The starting design was a 67-residue minibinder against a DUF5648 domain-containing protein from Agaricomycetes fungi.

Target sequence: MKFFIALIAALFSLSQAAASPVEAHDALEVRAAACGDPNAAVPLLRAYTARGTDHFYTTSATEMESAIAHSDNGPYVSEGNAALVFTTQVDSTAPLYRLDNPNTIDHFYTTSASERDMAVENDGYNYEEIAAYVYPSQICGSVPFLRAWSVPMTDHFYTTSATEMAAAVADDSYVQENNAGYVLPA

Starting binder sequence: MEKFNEKNPSPEYLMKAFKKFVKKYPEYEEEYKKYLEGNPNDQKAKIKAAYEIFKKEGISLKEFVKE

This is the structural model for those sequences.
Amino acid sequence: MKFFIALIAALFSLSQAAASPVEAHDALEVRAAACGDPNAAVPLLRAYTARGTDHFYTTSATEMESAIAHSDNGPYVSEGNAALVFTTQVDSTAPLYRLDNPNTIDHFYTTSASERDMAVENDGYNYEEIAAYVYPSQICGSVPFLRAWSVPMTDHFYTTSATEMAAAVADDSYVQENNAGYVLPA
Amino acid sequence: MEKFNEKNPSPEYLMKAFKKFVKKYPEYEEEYKKYLEGNPNDQKAKIKAAYEIFKKEGISLKEFVKE
Repeated sequence: MKFFIALIAALFSLSQAAASPVEAHDALEVRAAACGDPNAAVPLLRAYTARGTDHFYTTSATEMESAIAHSDNGPYVSEGNAALVFTTQVDSTAPLYRLDNPNTIDHFYTTSASERDMAVENDGYNYEEIAAYVYPSQICGSVPFLRAWSVPMTDHFYTTSATEMAAAVADDSYVQENNAGYVLPA
Repeated sequence: MEKFNEKNPSPEYLMKAFKKFVKKYPEYEEEYKKYLEGNPNDQKAKIKAAYEIFKKEGISLKEFVKE
């Protein structure tokens, strides 16, 4: 009911033959999830400013160079590629939204429109743009884009590295949260 | 004393609790100013200072929001 479909499929439960017969056949013929071409994926660049205690991510080399050279948050220093992502929506991907809180100096990334809207309404964030397109589940060779938050640093931190995340949680003030989608490993 | 047990409070919740805390225990105002050294009007420094004081003292934030 929610969502569908010419691709539909056997609605339902298979035990109940009352499901629409045509839509049932469509489900049985569902194509494999369409994956983006991995060769078309581009780096999601990461940088960090120790003065502002903020991690910043973008696919734009120009935006990254501007952040390093000119940001009021203090000098960002490049931390390389955090992931490989898409700059346009391919069939199985979803937007990764980017938000900014200029009072706490934090960039926040989420695939959840409801989380985006709550951050704008309640937490002082401004919605900026779609930073990338990523997978909403672990398909197409993707891995979790791990997310953590630090209250004392007012900083969201993202990595595909379980080792880096474990160190952030154990040695710094981060607490791990829900993943920010699934990305191709850099 | 109850340990600091809200690992991920929102900044608004933290600062509301901290304002009530220093009203009840004014001696922490000088410690707060010390944490803010060099950054007295920076919202990020204020949040960090409040967090560090609650963490050091092991104080439950809910003690100061509810009452």

Every structure and binding outcome here was computed, not measured.

The binder sat on the target in two places. Near its N-terminus, loop residues Lys7, Asn8 and Pro9, along with Pro11 of helix 1, lay against the target's Trp149, Val151 and Val175, and Asn8 hydrogen-bonded to Trp149 and Glu177. From helix 3, Lys44 hydrogen-bonded to the target's Thr53 and Thr154 and to the backbone of Gly52, Thr104 and Met153. Further along that helix, Ile47, Lys48 and Tyr51 covered the target's Val151, Pro152 and Thr154.

## Round 1: Lys48Arg

The affinity of the Lys48Arg variant was estimated to be close to that of the starting design. Both side chains rested on the target's Pro152 from helix 3, and both are long and positively charged. Arginine found no new partner, and the starting design remained the current lead.

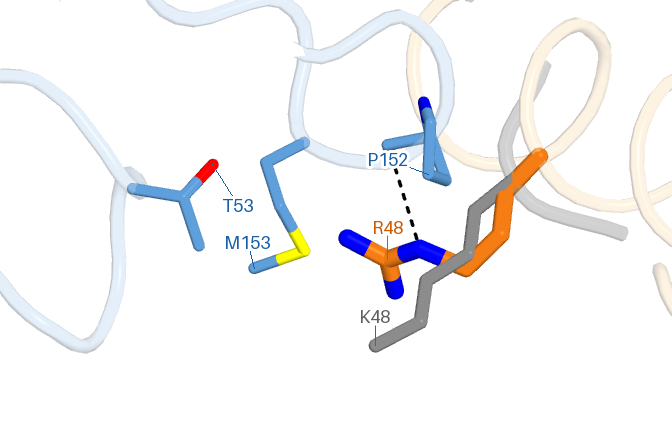
Lys48Arg near the target's Thr53, Pro152 and Met153, with the old side chain gray, the new one orange and target residues blue. These views use one predicted model apiece and draw its polar contacts as dashes; the text follows the consensus of the predictions, so the two can differ.

## Round 2: Asn8Ser and Glu52Tyr

Carrying Asn8Ser and Glu52Tyr, the binder was predicted to be about as strong as the current lead. In the loop, the shorter serine kept a hydrogen bond to the target's Trp149, lost the one to Glu177 and traded packing on Trp149 for Val175. In helix 3, tyrosine settled against the target's Pro152, which glutamate had only grazed. Gains and losses may have cancelled, and neither change was kept.

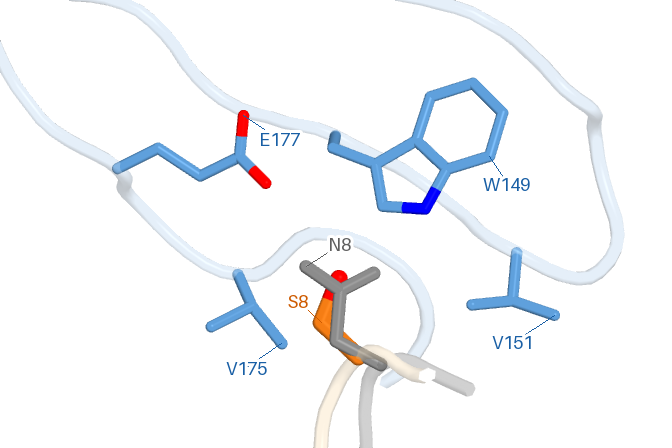
Asn8Ser beside the target's Trp149, Val151, Val175 and Glu177.

## Round 3: Ser60Leu

The binder bearing Ser60Leu was expected to stick to the target about as well as the current lead. Neither serine nor leucine made lasting contact with the target from this loop position, so the added hydrophobic surface had nothing there to cover. Serine stayed.

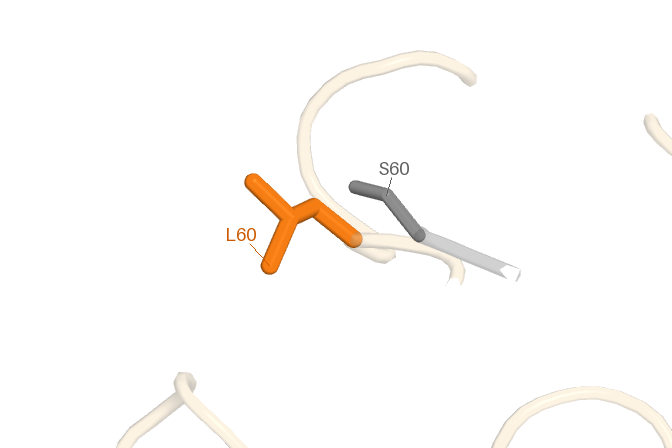
Ser60Leu, with no target residue near enough to be drawn.

## Round 4: Pro11Ala and Glu12Asn

Built into the current lead, Pro11Ala and Glu12Asn greatly tightened predicted binding. Both lie in helix 1. Alanine gave up most of the proline's contact with the target's Trp149. Asparagine, however, hydrogen-bonded to the backbone of the target's Asn122, which glutamate had scarcely reached, and lay against Asp123. Nearby, the binder's Ser10 gained a hydrogen bond to Asp123, while Asn8 lost one to Trp149.

Removing a negative charge near an aspartate may have let this stretch settle against the target, but the two changes were never tested apart. Both were carried forward in the new lead.

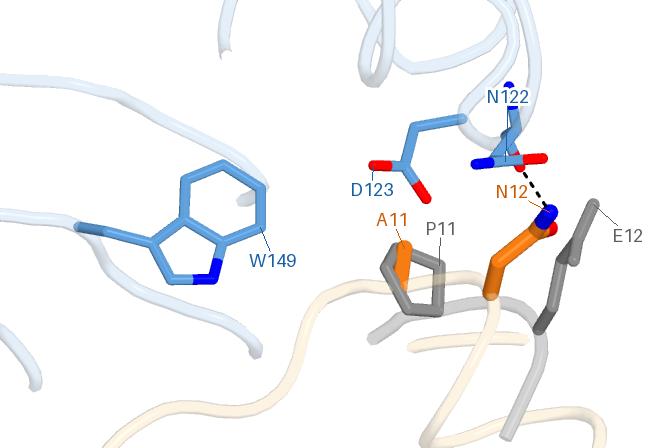
Glu12Asn and Pro11Ala with the target's Asn122, Asp123 and Trp149.

## Round 5: Ser10Ala

With Ser10Ala in place, predicted binding was far weaker than for the current lead. This loop serine had hydrogen-bonded to the target's Asp123, and the variant could not be placed reliably on the target. Alanine is serine without its hydroxyl, which suggests that this small polar group mattered greatly. The change was dropped.

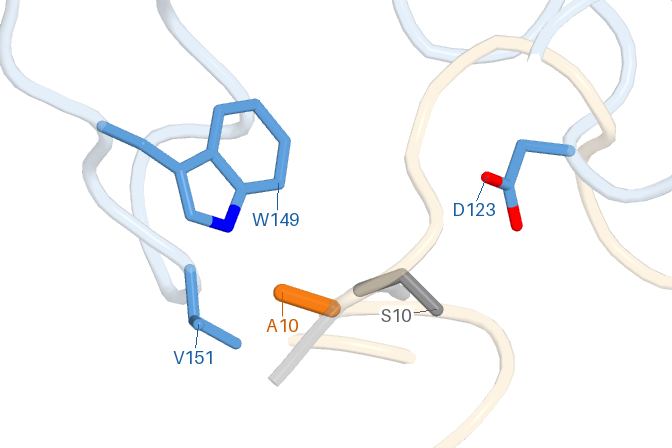
Ser10Ala, laid onto the earlier design's pose, near the target's Asp123, Trp149 and Val151.

## Round 6: Asn8Phe

The Asn8Phe variant's affinity was estimated to be far below the current lead's. From its loop, Asn8 had hydrogen-bonded to the backbone of the target's Trp149 and nestled against Trp149 and Val175. With phenylalanine, no dependable binding arrangement emerged. Since serine had been tolerated in round 2, albeit with a second change, the site may suit a small polar side chain better than a bulky ring. Asparagine was retained.

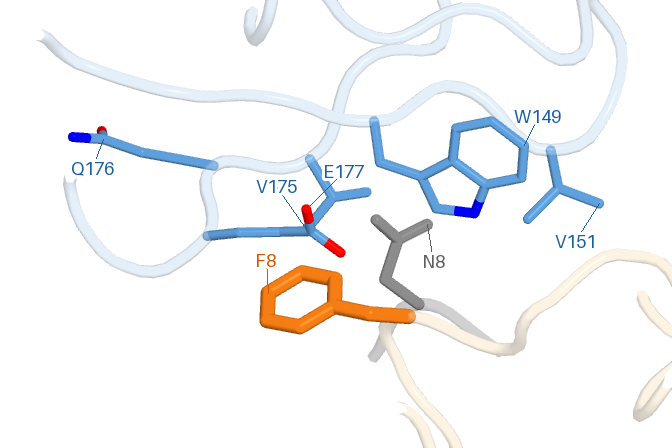
Asn8Phe among the target's Trp149, Val151, Val175, Gln176 and Glu177.

## Round 7: Pro9Gln and Lys44Gly

Carrying Pro9Gln and Lys44Gly, the binder was predicted to be much weaker than the current lead. In the loop, Pro9 had rested on the target's Val151 and hydrogen-bonded through its backbone to Trp149. In helix 3, Lys44 had bonded to the target's Thr53, Thr154 and surrounding backbone. The variant's position on the target was left uncertain.

Glycine removes the whole lysine side chain, and glutamine lacks proline's rigidity. Either could have contributed, and both were discarded.

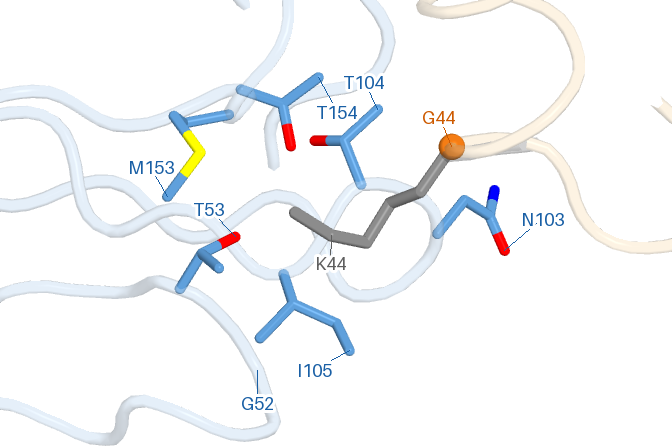
Lys44Gly, laid onto the earlier design's pose, with target residues including Gly52, Thr53, Thr104, Met153 and Thr154.

## Round 8: Ile47Val

The binder bearing Ile47Val was expected to stick better than the current lead. Valine, one carbon smaller, still lay against the target's Thr154. The difference appeared a helical turn away, where the binder's Lys44 gained packing against Gly52 and hydrogen bonds to the backbone of Ile105 and Thr154. Trimming a neighbor may have let the lysine seat more fully. This variant became the lead.

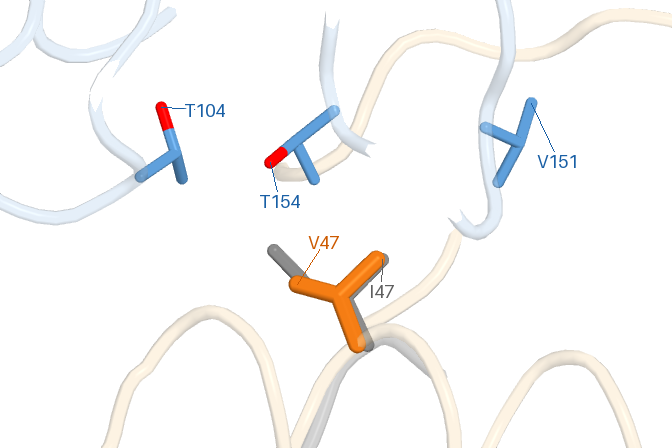
Ile47Val beside the target's Thr104, Val151 and Thr154.

## Round 9: Tyr51Ser

Introduced into the current lead, Tyr51Ser greatly loosened predicted binding. From helix 3, tyrosine had spanned the target's Val151 and Pro152, whereas serine reached only Pro152. A broad ring is a good cover for such a nonpolar patch, and serine was probably too small to replace it. Tyrosine stayed.

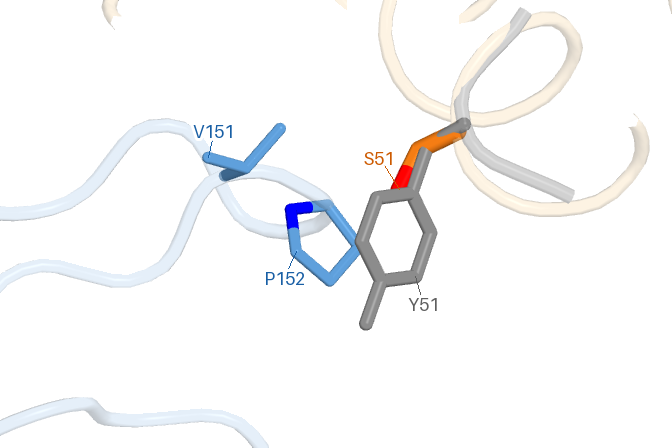
Tyr51Ser facing the target's Val151 and Pro152.

## Round 10: Ser10Lys

With Ser10Lys in place, modelled binding was much weaker than for the current lead. Lysine might seem a natural partner for the target's Asp123, to which the loop serine had hydrogen-bonded, yet no convincing complex was obtained. Taken with the alanine result, this suggests a need for a short hydrogen-bond donor, which a long charged chain cannot imitate. The lead was unchanged.

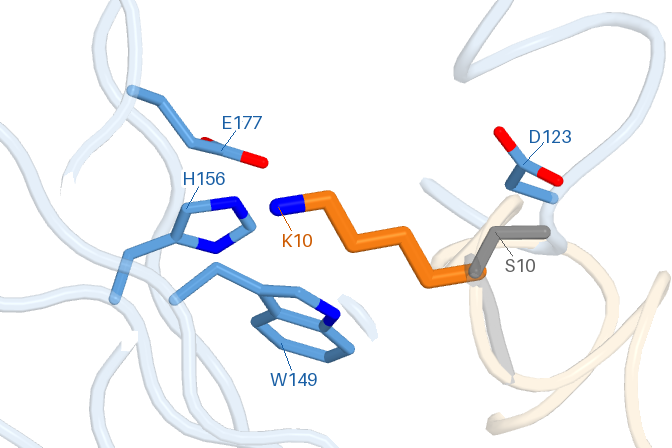
Ser10Lys, laid onto the earlier design's pose, near the target's Asp123, Trp149, His156 and Glu177.

## Round 11: Val47Arg

The Val47Arg variant's affinity was estimated to be far lower than the current lead's. Valine had sat against the target's Thr154, and with arginine the binder had no well-defined placement. Valine had already outperformed isoleucine at this helix 3 position, so space was probably limited, and arginine also brought a positive charge close to the binder's Lys44. Valine was kept.

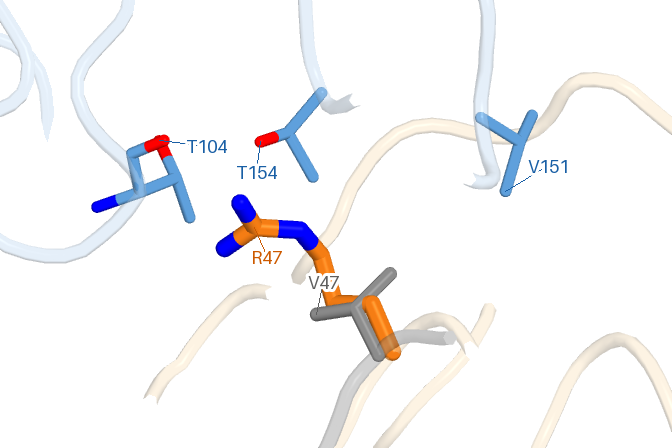
Val47Arg, laid onto the earlier design's pose, with the target's Thr104, Val151 and Thr154.

## Round 12: Gln43Gly

Carrying Gln43Gly, the binder was predicted to be stronger than the current lead. Glutamine in helix 3 had leaned on the target's Asn103, which glycine hardly touched. Far along the chain, the binder's Lys3 gained contact with the target's Phe108 and Glu115, though it also approached the like-charged Arg147. Removing the side chain may have allowed a small adjustment in fit, but the local contacts do not explain the gain. The change was carried forward.

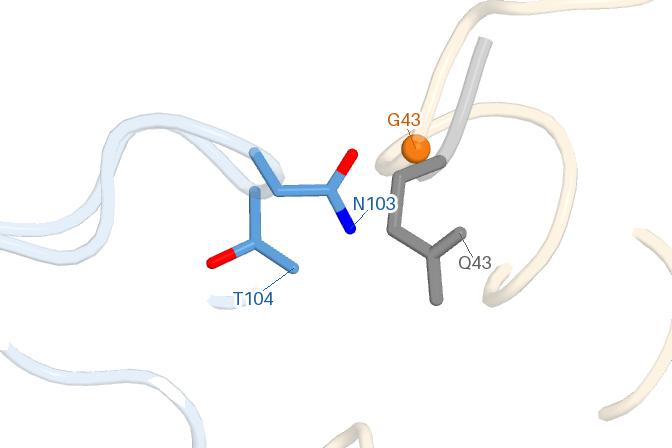
Gln43Gly next to the target's Asn103 and Thr104.

## Round 13: Lys3His and Asn12His

The binder bearing Lys3His and Asn12His was expected to stick far worse than the current lead. In the N-terminal loop, Lys3 had formed a salt bridge with the target's Glu177, hydrogen-bonded to His156 and lain against Phe108, Glu115 and Arg147. The shorter, mostly neutral histidine held no stable contact. In helix 1, His12 preserved the hydrogen bond to the backbone of the target's Asn122 and the contact with Asp123.

The binder also shifted, losing the packing of its Phe4 on Asp123 and Trp149 and of its Ser10 on Asp123. The contacts point toward position 3, although the paired changes prevent a firm assignment. Neither was kept.

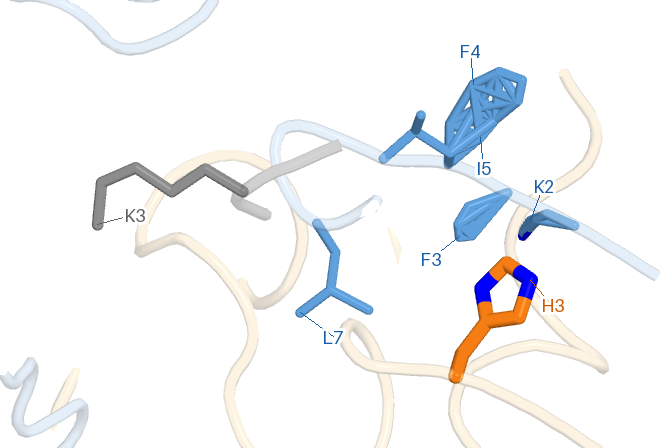
Lys3His, with the old binder laid onto the new pose, near the target's Lys2, Phe3, Phe4, Ile5 and Leu7.

## Round 14: Lys44Arg

Placed in the current lead, Lys44Arg greatly weakened predicted binding. From helix 3, lysine had hydrogen-bonded to the target's Thr53 and Thr154 side chains and to the backbone of Gly52, Thr53, Thr104, Ile105, Met153 and Thr154. Arginine still touched Gly52, Thr104 and Ile105, but bonded only to the backbone of Arg51 and Gly52. Elsewhere, the binder's Asn8 gained packing on Trp149, while Lys3 moved away from Phe108, Glu115 and Arg147.

The charge was the same, so shape probably mattered: lysine's compact tip can fit among closely spaced oxygens where arginine's broad, flat one may not. Lysine stayed.

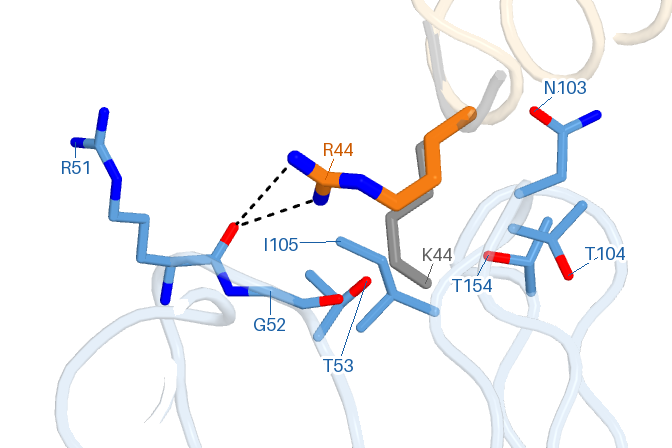
Lys44Arg with target residues including Arg51, Gly52, Thr53, Thr104, Ile105 and Thr154.

## Round 15: Lys3Tyr

With Lys3Tyr in place, predicted binding was weaker than for the current lead. Tyrosine lay against the target's Asp123, abandoning the loop lysine's contacts, including those with Glu177 and His156. The binder shifted, and its Ser10 no longer packed against Asp123. As with histidine, a ring apparently could not supply lysine's reach and positive charge. The change was not kept.

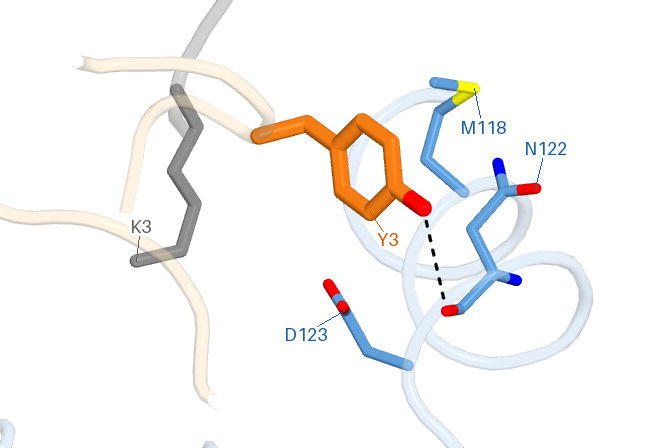
Lys3Tyr, with the old binder laid onto the new pose, near the target's Met118, Asn122 and Asp123.

## The final design

The best design overall came from round 12 and carried Pro11Ala, Glu12Asn, Gln43Gly and Ile47Val. It was predicted to bind far more strongly than the starting design, with a confidently modelled interface.

Final binder sequence: MEKFNEKNPSANYLMKAFKKFVKKYPEYEEEYKKYLEGNPNDGKAKVKAAYEIFKKEGISLKEFVKE

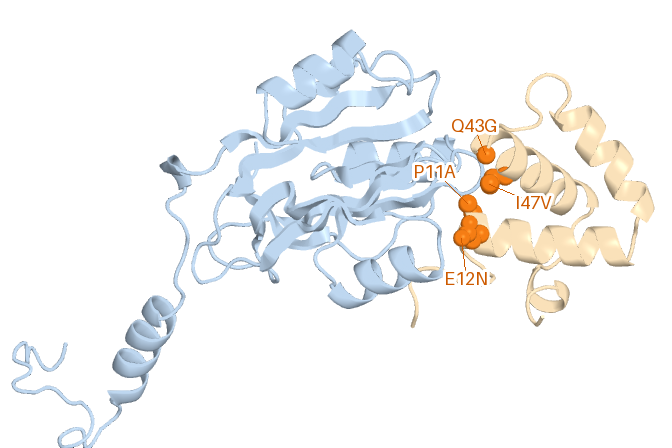
The whole final complex, with the target pale blue, the binder pale orange and side chains that differ from the start as orange spheres.

## What this target wants

On helix 3, the predictions favored lysine at position 44, reaching the oxygens around the target's Thr53, Thr104 and Thr154. They favored small neighbors, glycine at 43 and valine at 47, and a broad ring at 51 over the target's Val151 and Pro152.

Near the N-terminus, they favored lysine at 3 for the target's Glu177 and His156, a small polar residue at 8, and serine at 10 for Asp123. Alanine at 11 and asparagine at 12 were favored as a pair, with the asparagine bonding to the backbone of Asn122. The binder's Phe4 and Pro9 added contacts around the target's Trp149, though neither was tested alone.

The changes tried at 48, 52 and 60 made little apparent difference. The predictions argued against rings at 3 or 8, arginine at 44 or 47, losing the hydroxyl at 10 and shrinking Tyr51.